Biochemist: The target is a bacterial phosphoribosyl-AMP cyclohydrolase, with this sequence: MGSRNITEKDVTDAQEKWANGVINIGKQFLEKNDYVSYAELFLDELYAFNFEDVLFKPTLASEKQFRLDKISALSYFVGKNTNYNEDKGFALNCWTNIRFENIGIKIYGDIAITMGNYFMIKDDQELKVEYSFVYKKDNQGNLRIILHDSHLPYTPASL

The starting design is a 79-residue minibinder: MSSFEESLAALARDFGEAGSFSEALRSERFKELAREDPTYKALYEFLQSPEGRLDFYAGLEKLGIRNMADLEAYVKRQQ

Here is the predicted structure of the unmutated complex.
């Protein structure tokens, strides 16, 4: 009863935290700091992995497409886990800006569903991602990701 | 020097109530145990590098250990 309902600002604030978190993992890596420990905290704070399974389909995973636990999700973001040879560490691209363009946000009590694009920016290059997040409010009132589905835009055949 | 299995048994014994591996491994209690206990000292030193931490997590995953509850169940089955 003490928590108020989710607002659209709560969702966009959570997205900004996610964007800053991914950027800062890359900064920790470039500065030769413990970027893995930072990535663990990022997952602990922004995803629901410590409470429940998270439905995670990261953009750049093709062999093991689904990463439903924290260890497999960590591998996606920072790589160098021999159980996931495809992982190059998505955050180790060292993105300098991440921008969300939401097509929609739907709120149902302690659940928020959002869909749209996010853009990963490095130098003058941009990677466009199509995404959906489902957020669930934790017992501290913070939004936690319980679903993160993402993919590259469909590209029609040239011929 | 400590075997990976000895480290797991120690963690299950002393940190079974932790909410996550990160919580346990970042705690002041873990650091204090590393000063007093050769198994924890070896583990602590191994985990100081990002590569060591990733190797540790890969080892956990090969044993099917995804969280502290899995760790406790695993260690119990070894006894």
């Amino acid at each position: 009863m003490g928590s108020r309902n989710i607002t659209e600002k709560d969702v966009t604030d959570a997205q900004e935290k996610w964007a800053n978190g991914v950027i800062n993992i890359g900064k920790q890596f470039l500065e030769k700091n413990d970027y893995v420990s930072y990535a663990e905290l990022f997952l602990d704070e922004l995803y629901a992995f410590n409470f429940e399974d998270v439905l995670f389909k990261p953009t750049l995973a093709s062999e093991k497409q689904f990463r439903l636990d924290k260890i497999s999700a960590l591998s996606y973001f920072v790589g160098k886990n021999t159980n996931y040879n495809e992982d190059k560490g998505f955050a180790l691209n060292c993105w300098t800006n991440i921008r969300f363009e939401n097509i929609g946000i739907k709120i149902y009590g302690d659940i928020a569903i959002t869909m749209g694009n996010y853009f990963m920016i490095k130098d003058d290059q941009e990677l466009k991602v199509e995404y959906s997040f489902v957020y669930k409010k934790d017992n501290q009132g913070n939004l936690r990701i319980i679903l993160h589905d993402s993919h590259l835009p469909y590209t029609p055949a040239s011929l | 020097m400590s075997s990976f299995e000895e480290s797991l048994a120690a963690l299950a014994r002393d940190f079974g109530e932790a909410g996550s591996f990160s919580e346990a491994l970042r705690s002041e209690r873990f650091k204090e145990l590393a000063r007093e206990d050769p198994t924890y000292k070896a583990l602590y030193e191994f985990l100081q590098s990002p590569e060591g931490r990733l190797d540790f997590y890969a080892g956990l995953e090969k044993l099917g250990i995804r969280n502290m509850a899995d760790l406790e169940a695993y260690v119990k089955r070894q006894q």

Structural biologist: All structures and outcomes here are computed predictions rather than measurements, and real binding may differ.

Biochemist: The first step is Y57E. In binder helix 5, Y57 hydrogen-bonds to target E40 and rests against E40, I71 and L74. Would this substitution make binding worse or better?

Structural biologist: Far worse, by prediction, so the starting design stays. The variant has no reliable placement on the target. Glutamate probably fails because it removes the ring from a hydrophobic patch and brings negative charge toward target E40.

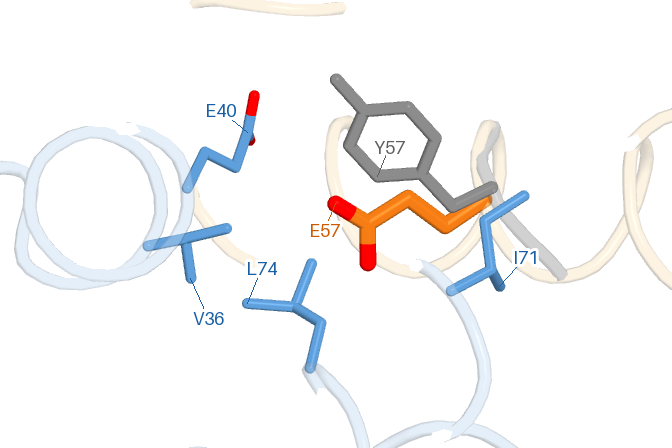
Y57E laid onto the earlier pose, with the old side chain gray, the new one orange, and target V36, E40, I71 and L74 blue. Throughout, dashed lines are the polar contacts of just the one model drawn; a bond that most other predictions lack is treated as absent in the text.

Biochemist: In the same helix, P50 sits against target Y35 and V36. In which direction does P50M move binding, if any?

Structural biologist: Steeply downward in the model, and it is dropped. No convincing complex emerges. Compact proline may fit this surface, or shape the helix, in a way that flexible methionine cannot.

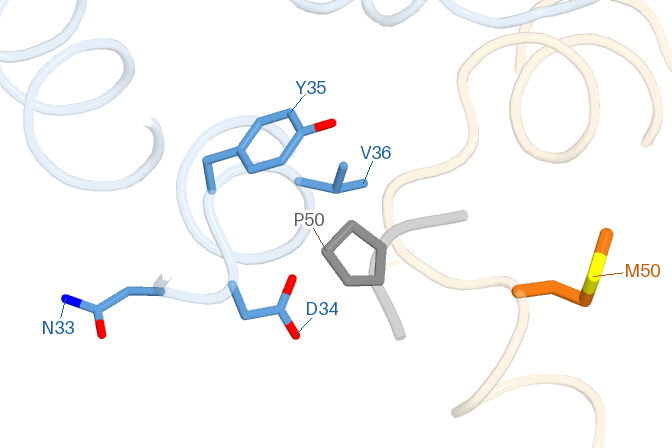
P50M laid onto the earlier pose, beside target N33, D34, Y35 and V36.

Biochemist: S22 in binder helix 2 hydrogen-bonds to target E40, D44 and K70, while the binder's loop residue R66 touches target D69. Does S22K+R66H bind more tightly than the best design so far?

Structural biologist: No, it is predicted to bind far less tightly, and both are discarded. Its position becomes uncertain. Lysine could crowd the serine's polar niche and repel target K70, but either substitution may be responsible.

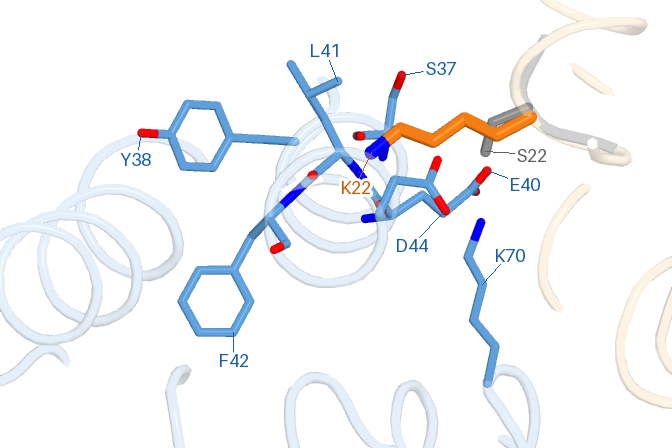
S22K laid onto the earlier pose, among target residues including E40, L41, D44 and K70.

Biochemist: R53 in binder helix 5 forms salt bridges with target D34 and E40 and leans on V36. What does R53H do to affinity?

Structural biologist: It greatly reduces predicted affinity, so arginine stays. The binder finds no dependable orientation. Histidine is shorter and mostly uncharged, and probably cannot span those carboxylates.

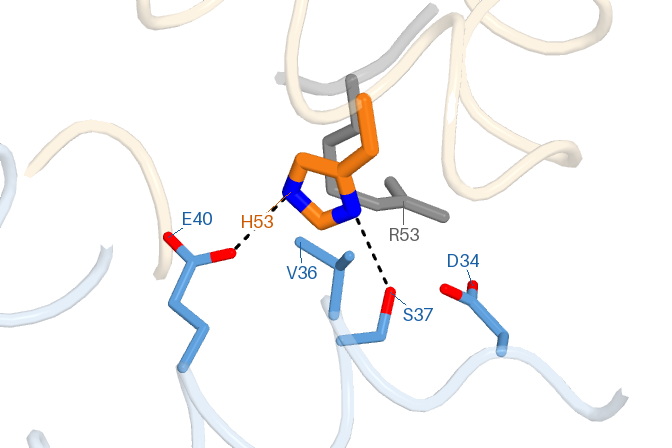
R53H with target D34, V36, S37 and E40.

Biochemist: S20, in a binder loop, only grazes target D44 and N50. Would S20M tighten or loosen the grip?

Structural biologist: Neither, the model suggests, and it is not kept. Methionine lies against target N50 and K70, and binder P50 gains contact with target D34, but binder R26 loses a hydrogen bond to target S37. These changes may cancel.

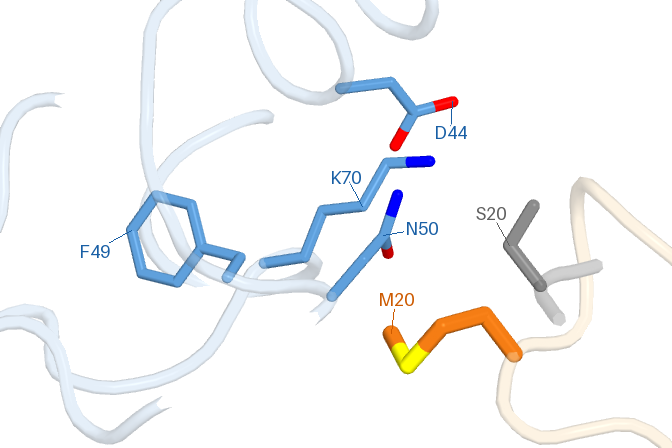
S20M with target D44, F49, N50 and K70.

Biochemist: Back at binder Y57, with its hydrogen bond to target E40 and its ring against I71 and L74, how does binding shift, if at all, with Y57F?

Structural biologist: Predicted binding shifts sharply downward, so tyrosine stays. No trustworthy pose remains. Only the hydroxyl is removed, which suggests that the bond to target E40 is crucial and the ring alone is insufficient.

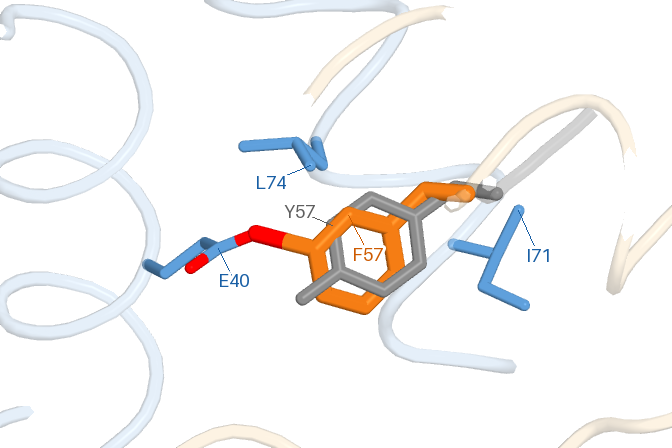
Y57F with target E40, I71 and L74.

Biochemist: Binder R53 pairs with target D34 and E40, and L60, further along helix 5, touches target I71. Would R53M+L60F be worse or better at binding?

Structural biologist: Worse, as computed, and the pair is dropped. The model cannot place it with confidence. Methionine offers length without charge, so lost salt bridges are a plausible cause, though the bulkier phenylalanine may contribute.

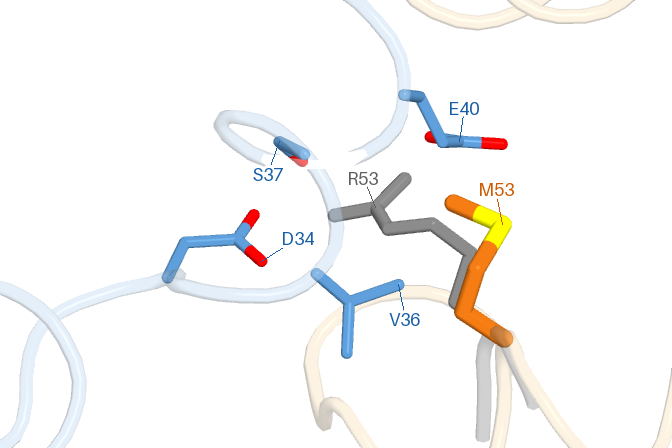
R53M with target D34, V36, S37 and E40.

Biochemist: E6 in binder helix 1 has no lasting target contact, whereas S22 bonds to target E40, D44 and K70. Which way does binding go with E6A+S22A?

Structural biologist: Downward in the prediction, so neither is retained. The bound arrangement is unclear. Losing the serine hydroxyl is the likelier explanation, since alanine cannot replace its hydrogen bonds, but this step does not isolate it.

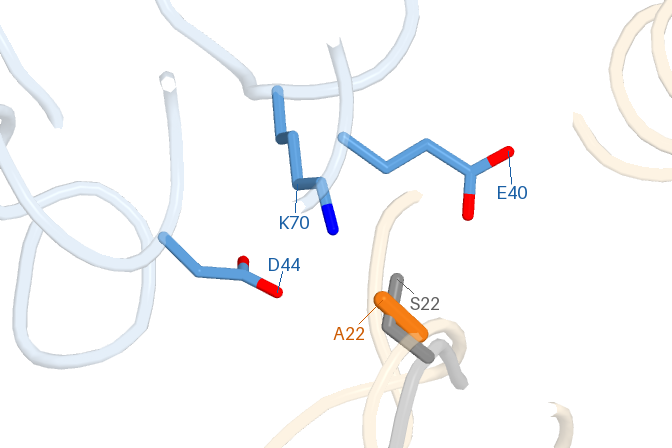
S22A with target E40, D44 and K70.

Biochemist: Binder S20 brushes target D44 and N50, and binder P50 rests on target Y35 and V36. Does S20Y+P50M bind more tightly than the best design so far?

Structural biologist: No, far less tightly by prediction, and it is set aside. There is no well-defined complex. P50M alone does similar damage, so this says little about the tyrosine.

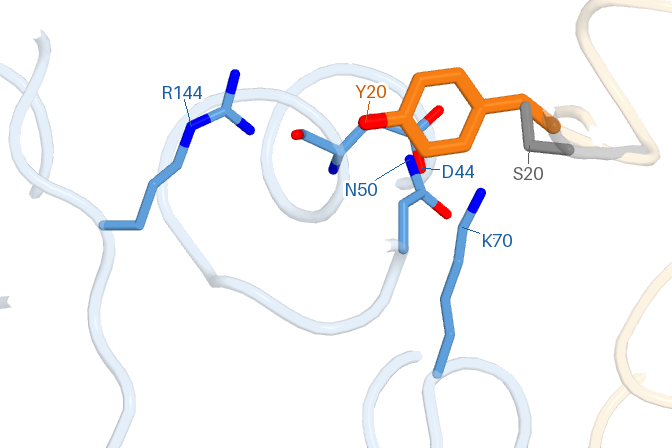
S20Y laid onto the earlier pose, near target D44, N50, K70 and R144.

Biochemist: R53K+L60E replaces the binder arginine that bridges target D34 and E40 and the leucine against target I71. What happens to affinity?

Structural biologist: Expected affinity falls a long way, so the starting design still stands. No reliable contacts can be read. Lysine keeps the charge but lacks arginine's broad hydrogen-bonding head, while glutamate puts a charge beside a hydrophobic side chain. Either could hurt.

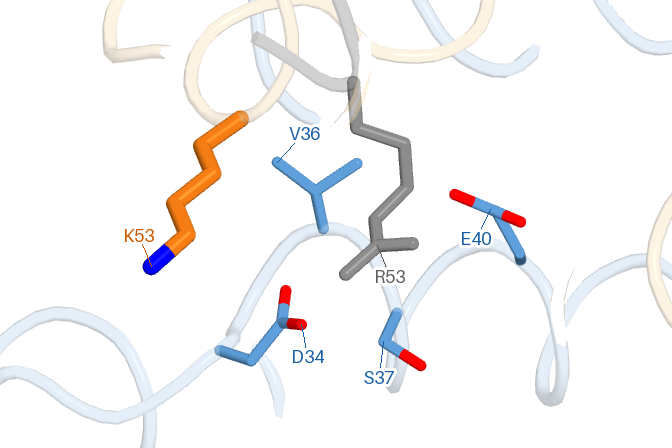
R53K laid onto the earlier pose, with target D34, V36, S37 and E40.

Biochemist: E5 in binder helix 1 makes no consistent contact with the target. Would E5D tighten or loosen the hold?

Structural biologist: Likely neither, as modelled, and it is not carried forward. Aspartate makes no consistent contact either, and keeping the same charge away from the interface probably changes little.

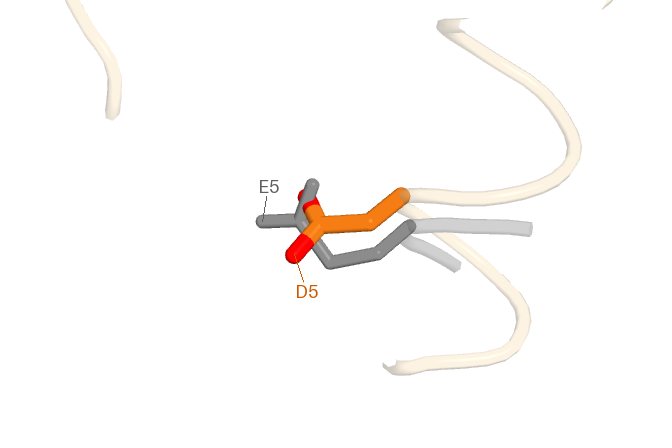
E5D, with no target residue close enough to be drawn.

Biochemist: In binder helix 5, the A58 backbone hydrogen-bonds to target N83. Binder E61 touches target I71 and Y84, bonds to N83 and Y84, and lies near the like-charged D69. How does binding shift with A58E+E61S?

Structural biologist: It shifts strongly upward in the prediction, making this the best design so far, and both substitutions carry forward. Binder E58 keeps the backbone bond, settles against target N81 and T82, and hydrogen-bonds to the side chain and backbone of T82. Binder S61 bonds to target N81 and touches N83, while binder F21 now meets target I71. The gain may come from a better fit to this polar loop, less repulsion from target D69, or both.

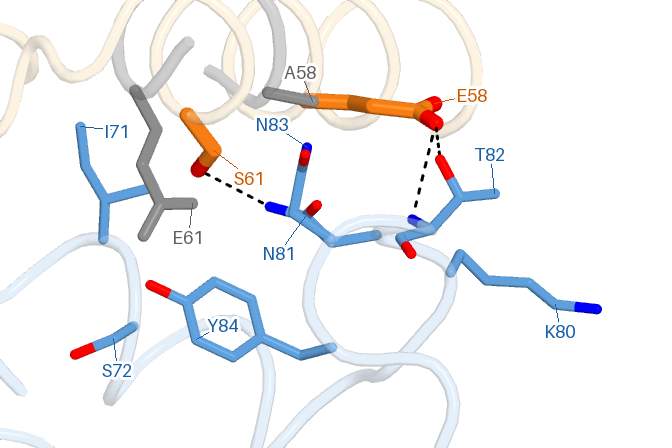
A58E+E61S with target residues including I71, N81, T82, N83 and Y84.

Biochemist: Binder L60 lies against target I71 in this design too. Would L60E alone make binding worse or better?

Structural biologist: Far worse, the model predicts, so leucine stays. The variant has no settled pose. With the substitution isolated, it appears that a charge is a poor replacement for hydrophobic contact with target I71.

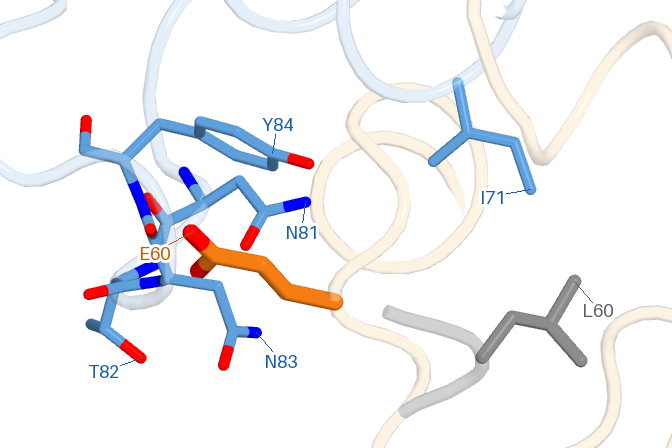
L60E laid onto the earlier pose, near target I71, N81, T82, N83 and Y84.

Biochemist: R26 in binder helix 2 now hydrogen-bonds to the side chain and backbone of target S37, forms a salt bridge with E40 and touches L41. In which direction does R26Y take binding?

Structural biologist: No clear change is predicted, and arginine remains. Tyrosine rests against target E40 and hydrogen-bonds to it, which may compensate for the lost contacts.

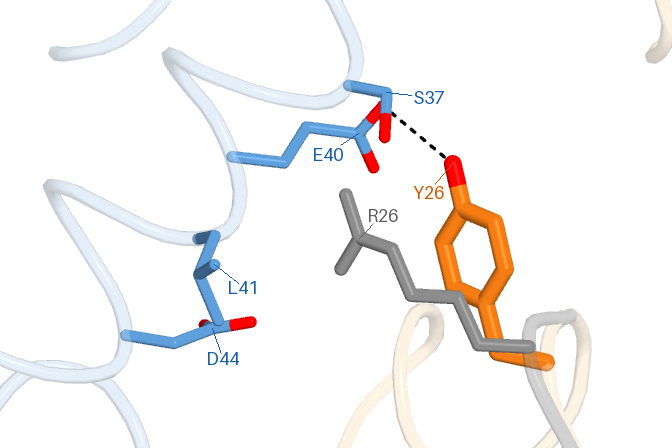
R26Y with target S37, E40, L41 and D44.

Biochemist: R26S+E58A replaces that same arginine and the binder glutamate bonded to target T82. Does it bind more tightly than the best design so far?

Structural biologist: No, less tightly in the model, so both are dropped. Binder S26 has no persistent contact, and A58 loses target T82 while keeping contact with N81 and the backbone bond to N83. Binder R53 also trades its salt bridge with target D34 for a hydrogen bond to S37. The thinner polar network probably explains the decline, though neither substitution can be singled out.

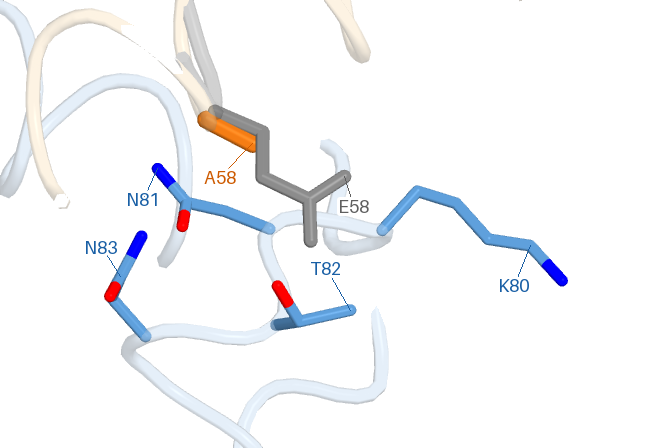
E58A with target K80, N81, T82 and N83.

Biochemist: In binder helix 5, L54 contacts target V36 and K80, and S61 bonds to target N81 and touches N83. What does L54Y+S61D do to affinity?

Structural biologist: It leaves predicted affinity about the same and is not adopted. Binder Y54 reaches target I71, L74, S75, K80 and N81 and bonds to the backbones of S75 and G79, while binder D61 touches target I71. The binder also moves: its S20 and S22 gain packing, but its F21 leaves target I71, and its R26 loses the salt bridge to target E40 and the bond to the S37 backbone. Gains and losses seem to balance.

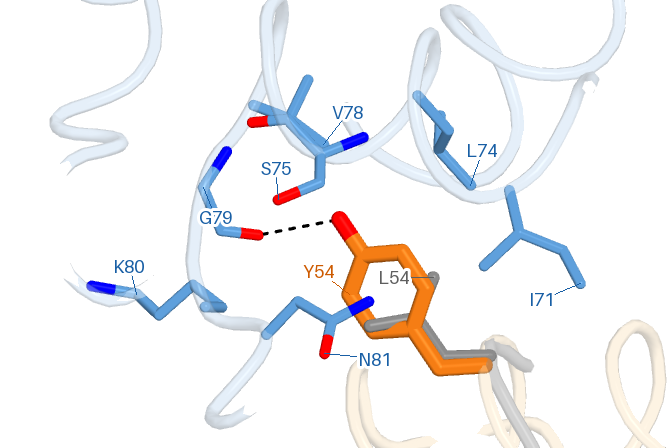
L54Y with the old binder laid onto the new pose, among target residues including I71, L74, S75, G79, K80 and N81.

Biochemist: K62 in binder helix 5 makes only glancing contact with target N83. Would K62D tighten or loosen the grip?

Structural biologist: Tighten it, by prediction, and it joins the best design so far. Aspartate hydrogen-bonds to target N83, although binder E58 loses its backbone bond to that residue. A short hydrogen-bond acceptor may suit the asparagine amide better than a long, mobile lysine does.

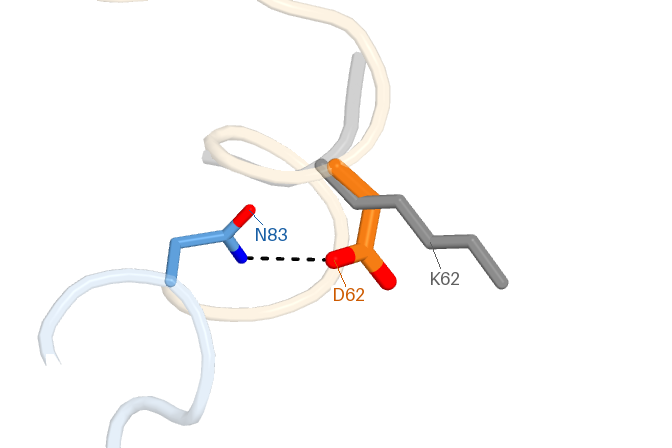
K62D with target N83.

Biochemist: F46 in binder helix 4 has no regular contact with the target. How does binding shift, if at all, with F46L?

Structural biologist: Computed binding shifts upward, so this substitution is kept too. Leucine has no regular target contact either, and the contacts do not explain the gain. A change in the binder's internal packing is one possibility.

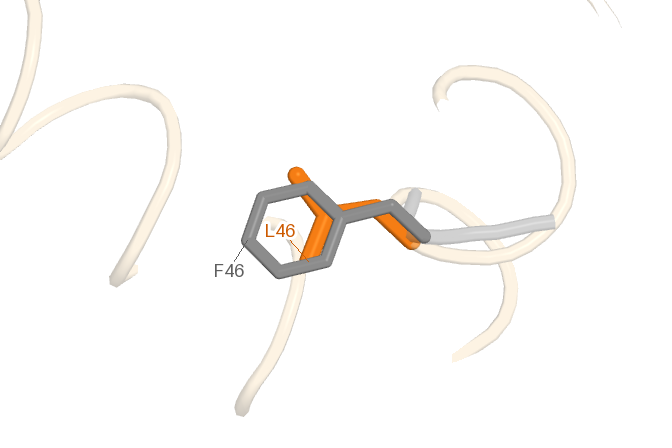
F46L, with no target residue close enough to be drawn.

Biochemist: Its neighbour in the binder, L47, just brushes target D34. Would L47Y make binding worse or better?

Structural biologist: Worse, as predicted, so leucine stays. Tyrosine only skims target E40. Binder R26 loses its bond to the target S37 backbone and its contact with L41, and binder R53 comes off target V36. The larger ring may disturb these residues while adding little itself.

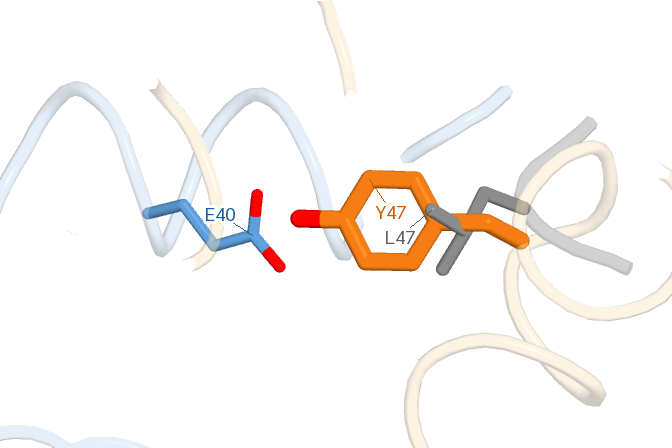
L47Y with target E40.

Biochemist: Which design is best overall?

Structural biologist: The one carrying F46L+A58E+E61S+K62D. It is predicted to bind far better than the start, with a confidently modelled interface. Its sequence is: MSSFEESLAALARDFGEAGSFSEALRSERFKELAREDPTYKALYELLQSPEGRLDFYEGLSDLGIRNMADLEAYVKRQQ

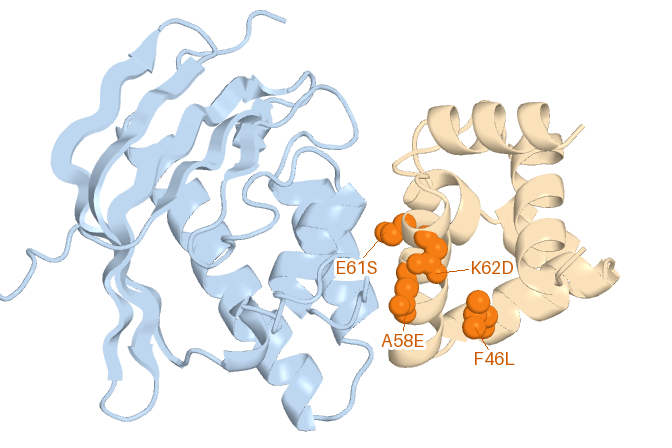
The whole final complex, with the target pale blue, the binder pale orange, and side chains that differ from the start as orange spheres.

Biochemist: What does this target want from a binder?

Structural biologist: The predictions favor hydrogen-bond donors and positive charge facing target D34, E40 and D44, alongside hydrophobic cover for V36, I71 and L74. On the binder, that means tyrosine at 57, hydroxyl included, arginine at 53, proline at 50 and leucine at 60. A small polar serine at 22 also looks important, though it is only ever changed alongside another position.

Facing the target loop from N81 to N83, the predictions favor hydrogen-bonding side chains: binder E58 and S61 as a pair, plus D62. Leucine at binder position 46 helps for reasons the contacts leave open. The binder tolerates methionine at 20, tyrosine at 26 and L54Y+S61D without predicted gain, so new contacts alone are no guarantee. The changes to avoid are negative charge at 57 or 60, phenylalanine at 57, methionine at 50, histidine at 53 and tyrosine at 47.